User: The target is beta-hydroxyacyl-ACP dehydratase from Betaproteobacteria.

Target sequence: MTRISFTFEADHPAFAGHFPGRPIVPGVQLLDRVEKIAEFECGPCELKVAKFLSPAGPGELLDLEYSVEDGLLSFEIRCGDRRIATGRFSSRTS

Starting nanobody, numbered sequentially along the chain: QVQLVESGGGLVQAGGSLRLSCTASGRLDDSYRVAWFRQAPGKEREFLATVYWSDGFSYYMDSVKGRFTISRDKGKNTVYLQMDSLKPEDTAVYYCTARSRARGLRDYWGQGTQVTVSS

Folding the sequences together gives this model.
């Protein structure tokens, strides 16, 4: 089980058009970050499942917890006690 | 082939700061990530932080978040580790490493730079 932290800065291009006055991190941007990590852990991979549980905003410190077993990366993203997203990536190795 | 050279280590008092540099001999392309590790005497090598060359996405282990900042400067082909609020427990040899998705996950490592934090 590995735990790391990251943040989307308020000036990140993903926030433009993602809701004037209420910027949120698009779910695809959260998954892009996890996919980068999964590719370095397992090589090329594909998303098997994702659940988006609550929104994340600019500047919030996000904690990613993940584990890797036999080419499968399982993850959860939290902001403090708030669950943001969960899911799994699997290695494509073919 | 990428060769990495760390610099910026030294002796510093607790509470002080240092900035480490990691300069690559070949150009890093957008398939690379660069990370910092450290190894204290008698301990295993510890991952600290990573930055992606393409877009600057960075992440940190809990032990250093809030104190250490990783960044990269594409123009200088260099990655930095800014270390603030240093503690004696941060004493170690610091290594940078680069890995490319395109090259079969091979890690390239530098020779390390010593950081010593005195109480």
């Amino acid at each position: 089980m590995t735990r790391i932290s990251f943040t989307f800065e308020a000036d990140h291009p993903a926030f433009a058009g993602h809701f004037p006055g209420r910027p949120i991190v698009p779910g695809v941007q959260l998954l892009d970050r996890v996919e980068k990590i999964a590719e370095f852990e397992c090589g090329p991979c594909e998303l098997k499942v994702a659940k988006f549980l609550s929104p994340a905003g600019p500047g919030e410190l996000l904690d990613l917890e993940y584990s890797v077993e036999d080419g499968l990366l399982s993850f959860e993203i939290r902001c403090g006690d708030r669950r943001i997203a969960t899911g799994r990536f699997s290695s494509r190795t073919s | 082939q990428v060769q990495l050279v760390e610099s910026g280590g030294g002796l510093v008092q607790a509470g002080g700061s240092l900035r480490l540099s990691c300069t690559a001999s070949g150009r890093l392309d957008d398939s690379y990530r660069v990370a910092w590790f450290r190894q204290a005497p008698g301990k295993e090598r510890e991952f600290l932080a990573t930055v992606y060359w393409s877009d600057g996405f960075s992440y940190y282990m809990d032990s250093v978040k809030g104190r250490f900042t990783i960044s990269r400067d594409k123009g200088k082909n260099t990655v930095y580790l800014q270390m603030d609020s240093l503690k004696p427990e941060d004493t170690a040899v610091y290594y940078c490493t680069a890995r490319s998705r395109a090259r079969g996950l091979r890690d390239y490592w530098g020779q390390g730079t010593q950081v010593t934090v005195s109480s």

Model: All structures here, and all gains, losses and neutral effects, are computational estimates rather than measurements.

User: Does Y52→Q in the binder improve binding, or is it a liability?

Model: It's predicted to be a major liability. In the starting design, Y52 of CDR2 lies against the target's helical residues K36 and F40 and hydrogen-bonds to the K36 backbone. With glutamine, no reliable binding pose emerges. Glutamine can still form hydrogen bonds, so the loss of the aromatic ring is the likelier cause. The starting design remains the reference, the best so far against which each swap is judged.

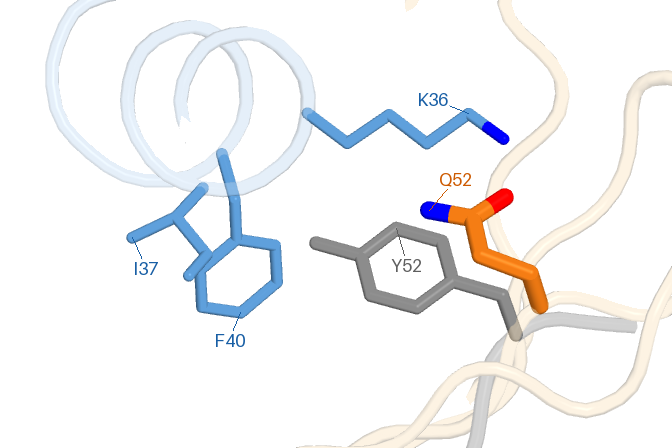
Y52→Q beside target K36, I37 and F40, with the old side chain in gray, the new one in orange and target residues in blue. In every panel, a dashed line is a polar contact in that particular model; the text counts only contacts that most of the models share.

User: Does R101→F tend to improve or spoil binding?

Model: It tends to spoil predicted binding, and badly. R101 in CDR3 forms a salt bridge with target E39 and rests on target F40. Phenylalanine cannot pair with a negative charge, which may be why this design has no dependable placement.

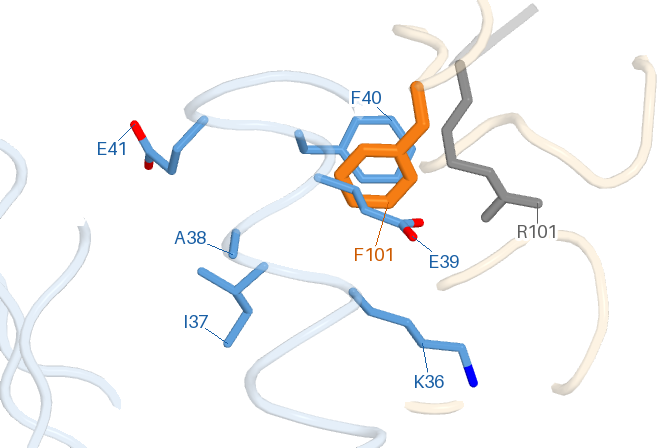
R101→F laid onto the earlier design's pose, with target K36 through E41.

User: Is S54→Y a favourable change?

Model: No, it's predicted to be unfavourable. S54 in CDR2 only grazes target K36, yet with tyrosine the pose becomes uncertain. A large ring may be hard to accommodate in this part of the loop.

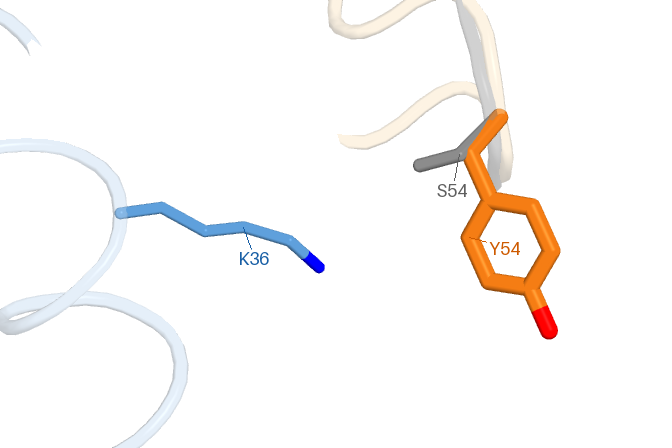
S54→Y laid onto the earlier design's pose, near target K36.

User: Would L105→V disrupt binding?

Model: No, modelled binding looks undisturbed. L105 in CDR3 just brushes target F40, and the shorter valine makes no lasting contact, while binder F57 gains one with target K36. The leucine seems to contribute little. With no clear gain, the reference stays.

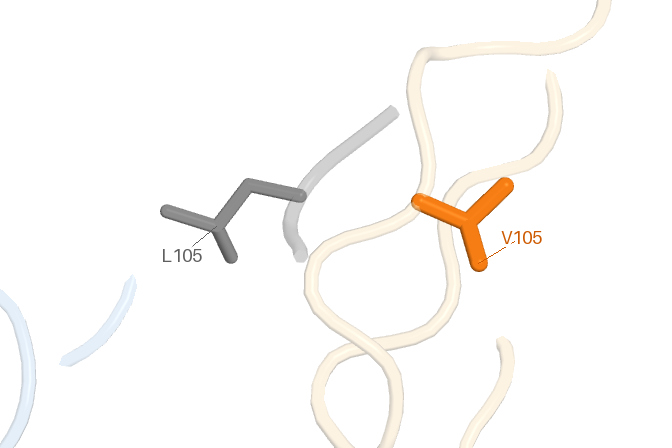
L105→V with the old binder laid onto the new pose and no target residue close enough to draw.

User: Does the binder swap R33→Y help, or is it a liability?

Model: It's a liability in the predictions. Binder R33, in CDR1, leans on target F40, and the tyrosine design finds no convincing pose. A flexible, positively charged chain may suit this spot better than a rigid ring.

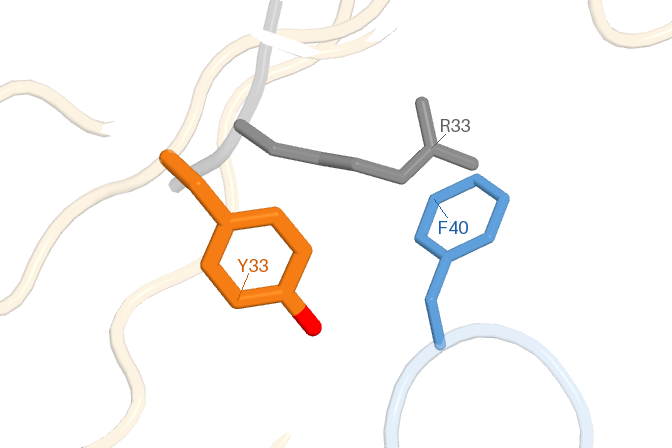
Binder R33→Y beside target F40.

User: Does Y52→F + L105→N tend to improve or spoil binding?

Model: It tends to improve predicted binding, and this design becomes the reference. F52 keeps the packing against target K36 and F40 while giving up tyrosine's hydrogen bond, so that bond appears dispensable. N105 has no stable contact where leucine skimmed target F40, and a polar residue may be more comfortable there. Since the swaps come together, neither can take the credit alone.

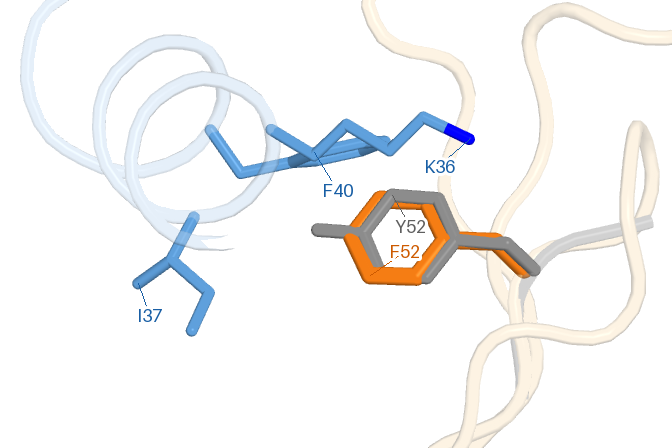
Y52→F beside target K36, I37 and F40.

User: Is S58→Y favourable for binding?

Model: No, the computed effect is unfavourable. S58 in CDR2 lightly touches the target strand at S5 and F6. Tyrosine adds only a glancing contact with target E9, and the salt bridge between binder D62 and target R3 disappears. The extra bulk may shift how the binder sits along the strand.

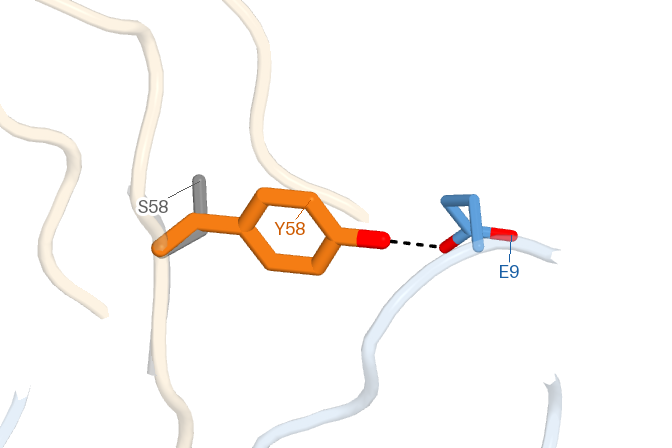
S58→Y near target E9.

User: Would R101→M disrupt binding?

Model: Yes, predicted binding is severely disrupted. In the reference, R101 lies against target E39 and F40 and forms a salt bridge to E39. Methionine is also long and flexible, but uncharged, and gives no trustworthy pose. Together with the phenylalanine result, this suggests that the charge pair matters.

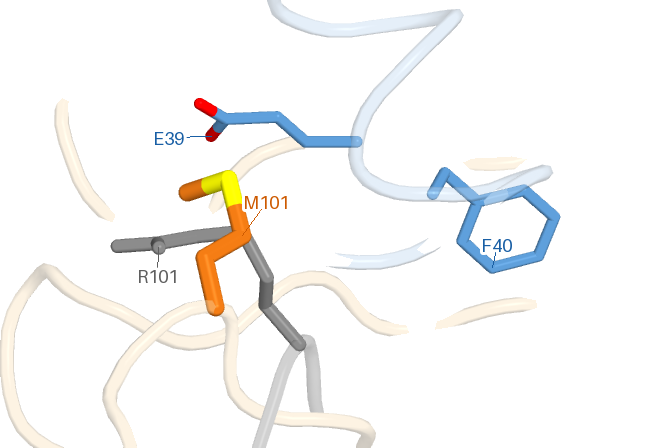
R101→M beside target E39 and F40.

User: Is binder R33→E an improvement or a liability?

Model: It's expected to be a serious liability. Arginine's contact with target F40 gives way to an unresolved pose. Glutamate shortens the side chain and reverses its charge. Repulsion from target E39, next to F40, is conceivable, though the contacts don't show it.

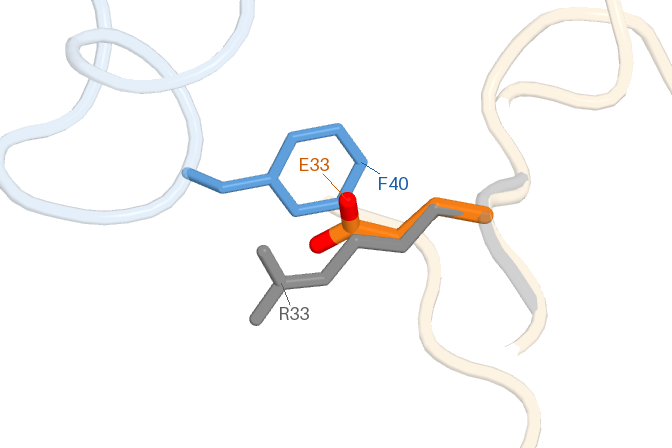
Binder R33→E laid onto the earlier design's pose, with target F40.

User: Does S31→V + F57→W tend to improve or spoil binding?

Model: It tends to spoil modelled binding by a wide margin. S31 in CDR1 hardly reaches target F40, whereas F57 in CDR2 nestles against the target's strand residue F6 and helical residues R33 and I37. The new design cannot be placed reliably. Tryptophan may be too large for that junction, but the valine could also contribute.

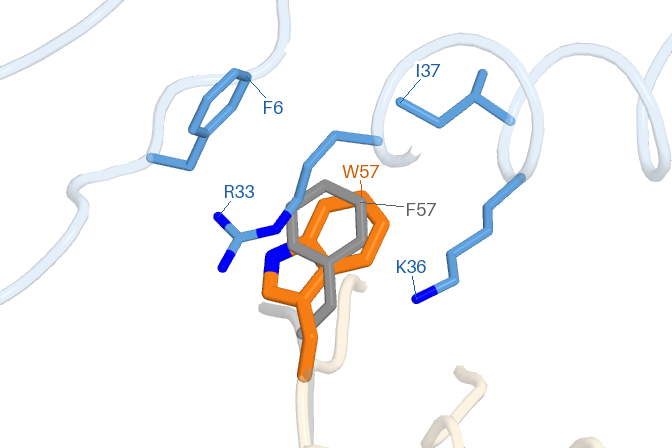
F57→W among target F6, R33, K36 and I37.

User: Is S58→T a favourable swap?

Model: No, it's predicted to be strongly unfavourable. Serine makes only faint contact with target S5 and F6, yet one added methyl group leaves the pose in doubt. Branching close to the backbone may fit poorly here, although such light contacts don't explain the size of the loss.

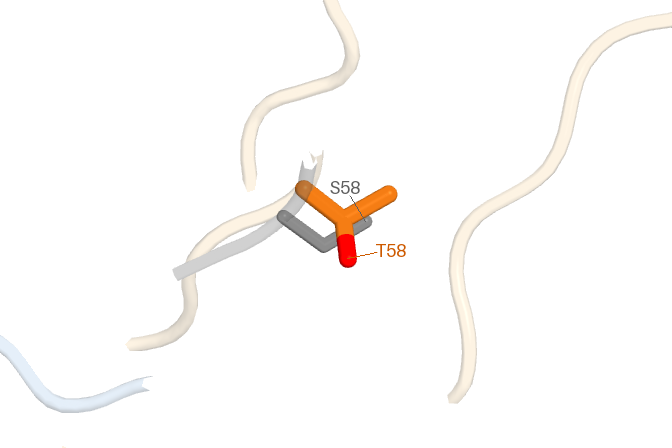
S58→T, with no target residue near enough to draw.

User: Would Y59→F disrupt binding?

Model: Yes, computed binding drops sharply. Y59 in CDR2 spans target I4 on the strand and I37 on the helix, and the phenylalanine design has no settled pose. Only the hydroxyl is removed, so it seems important, but no hydrogen bond from it to the target appears to explain why.

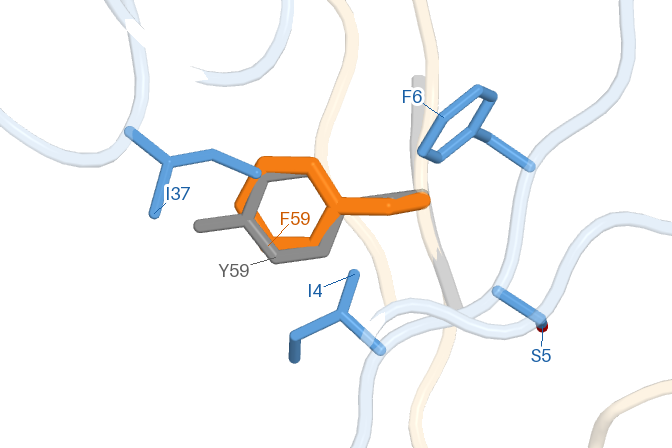
Y59→F beside target I4, S5, F6 and I37.

User: Does binder R33→K improve binding, or is it a liability?

Model: It improves predicted binding, and K33 joins F52 and N105 in the reference. Lysine rests on target F40 just as arginine does. Unlike tyrosine or glutamate, it preserves a flexible chain with a positive tip. Its smaller end group may fit more easily, though the contacts show no difference.

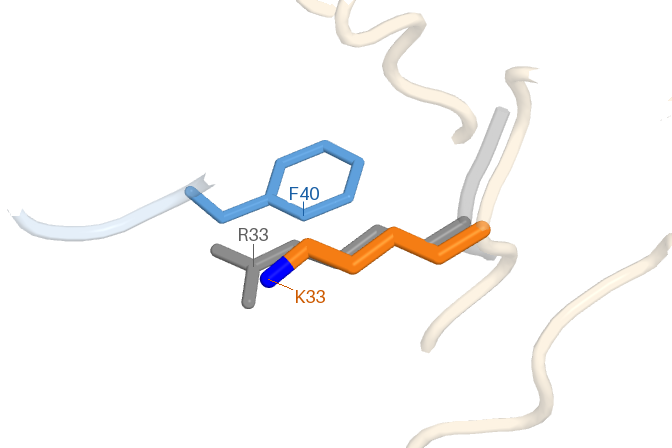
Binder R33→K beside target F40.

User: Does R99→W tend to improve or spoil binding?

Model: It's predicted to spoil it severely. R99 in CDR3 is another side chain lying against target F40, and tryptophan yields no credible pose. With binder K33, F52 and R101 also gathered around that ring, there may be little room for a broad, rigid group.

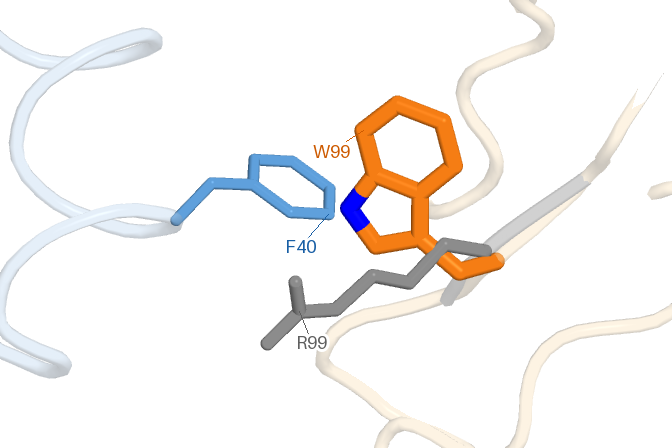
R99→W laid onto the earlier design's pose, with target F40.

User: Is Y59→M a favourable change?

Model: No, it's highly unfavourable in the predictions. Tyrosine sits against target I4 and I37, while methionine leaves the binder without a clear placement. Both it and phenylalanine could in principle suit isoleucine neighbours, so hydrophobic character alone seems insufficient here.

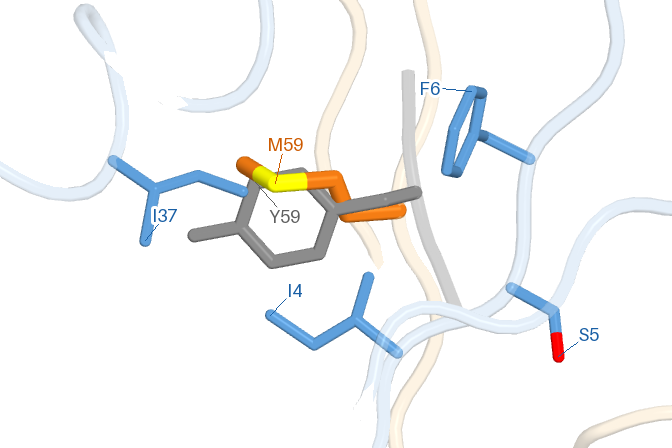
Y59→M beside target I4, S5, F6 and I37.

User: Would S58→A disrupt binding?

Model: No, it enhances predicted binding, and A58 is carried into the reference. Like serine, alanine only skims target S5 and F6, so no new contact accounts for the gain. Given the losses with tyrosine and threonine, the position appears to prefer a very small side chain and to have no need of a hydroxyl.

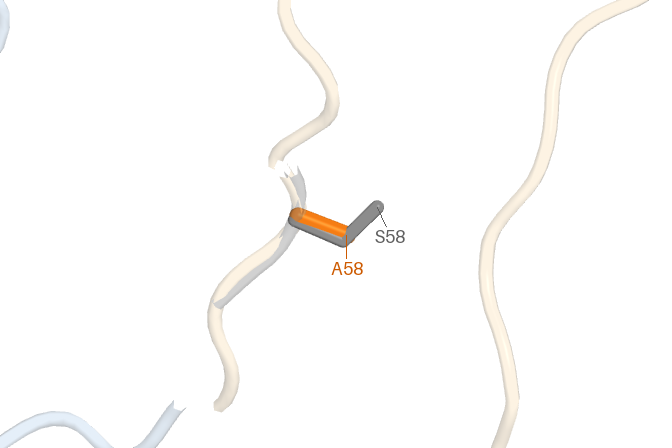
S58→A, with no target residue near enough to draw.

User: Does going back with binder K33→R improve binding, or is it a liability?

Model: It's a predicted liability, so lysine stays. Both residues lie against target F40, leaving the difference unexplained by contacts. Still, the preference for lysine holds with either serine or alanine at binder position 58.

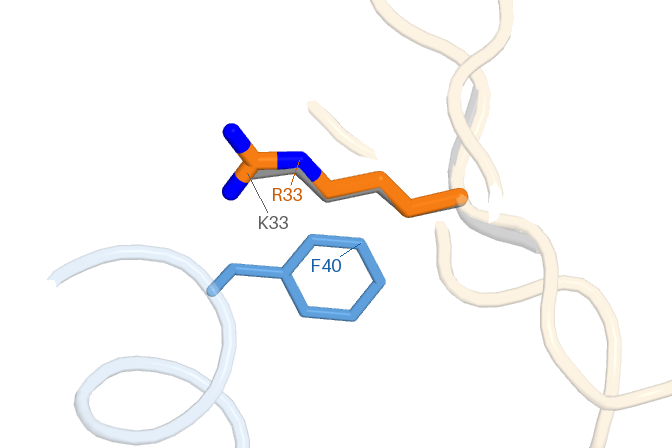
Binder K33→R beside target F40.

User: Does F57→L + R99→K tend to improve or spoil binding?

Model: It tends to spoil computed binding heavily. In the reference, F57 contacts target F6, R33 and I37, and R99 contacts target F40. After the swaps, no pose is well supported. Leucine remains hydrophobic and lysine remains positive, but each gives up a flat group that may help packing. Either or both could be responsible.

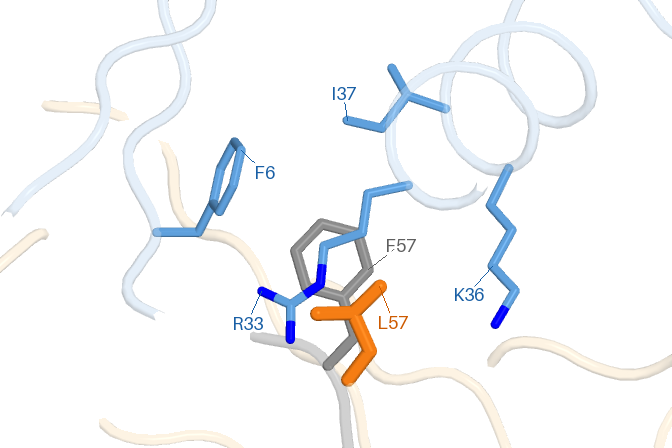
F57→L among target F6, R33, K36 and I37.

User: Is F52→Y + D55→F favourable for binding?

Model: No, it's predicted to be very unfavourable, and the binder adopts a different pose. Where F52 lies against target K36 and F40, Y52 instead hydrogen-bonds to target E39. D55 in CDR2 forms a salt bridge with target K36 despite sitting near the like-charged target D32, while F55 holds no steady contact. Tyrosine at 52 is compatible with the starting pose, so the lost salt bridge is a plausible cause, but D55→F is not tested alone.

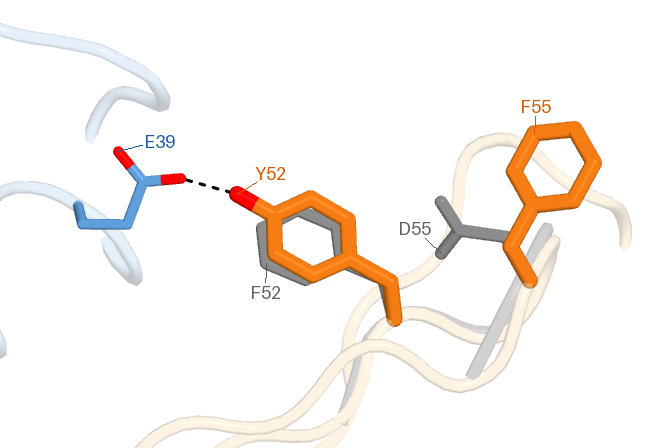
F52→Y + D55→F with the old binder laid onto the new pose, showing target E39.

User: Which design is best overall?

Model: The design carrying R33→K + Y52→F + S58→A + L105→N. Its predicted binding is far better than that of the starting nanobody, and its interface is modelled with confidence.

Final sequence: QVQLVESGGGLVQAGGSLRLSCTASGRLDDSYKVAWFRQAPGKEREFLATVFWSDGFAYYMDSVKGRFTISRDKGKNTVYLQMDSLKPEDTAVYYCTARSRARGNRDYWGQGTQVTVSS

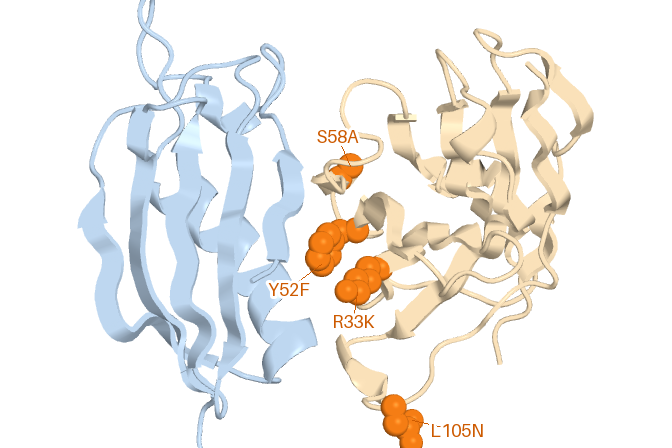
The whole final complex, with the target in pale blue, the binder in pale orange and side chains that differ from the start as orange spheres.

User: What does this target want from a binder?

Model: The predictions favour surrounding target F40 with an aromatic ring at binder position 52 and long, positive side chains at 33, 99 and 101. Lysine does best at 33, and the best design has phenylalanine at 52 and arginine at 99 and 101. Salt bridges accompany this packing, from binder R101 to target E39 and from binder D55 to target K36.

Between the target's helix and strand, they favour keeping binder F57 and Y59, the latter with its hydroxyl, and placing a small alanine between them. The binder's framework extends the interface: Y60 makes a backbone-to-backbone hydrogen bond with target S5, D62 pairs with target R3, and K65 pairs with target D63. No swap tests those framework positions. Binder position 105 seems more tolerant.

The predictions argue against bulky rings at binder positions 33, 54, 58 and 99, a negative charge at 33, glutamine at 52, branching at 58 and hydrophobic replacements at 59 or 101. Changes at 55 and 57 also fare poorly, though only paired swaps test them. Even swaps that look conservative can cost a great deal of predicted binding, and the designs that gain keep the main packing contacts and salt bridges while using similar or slightly smaller side chains.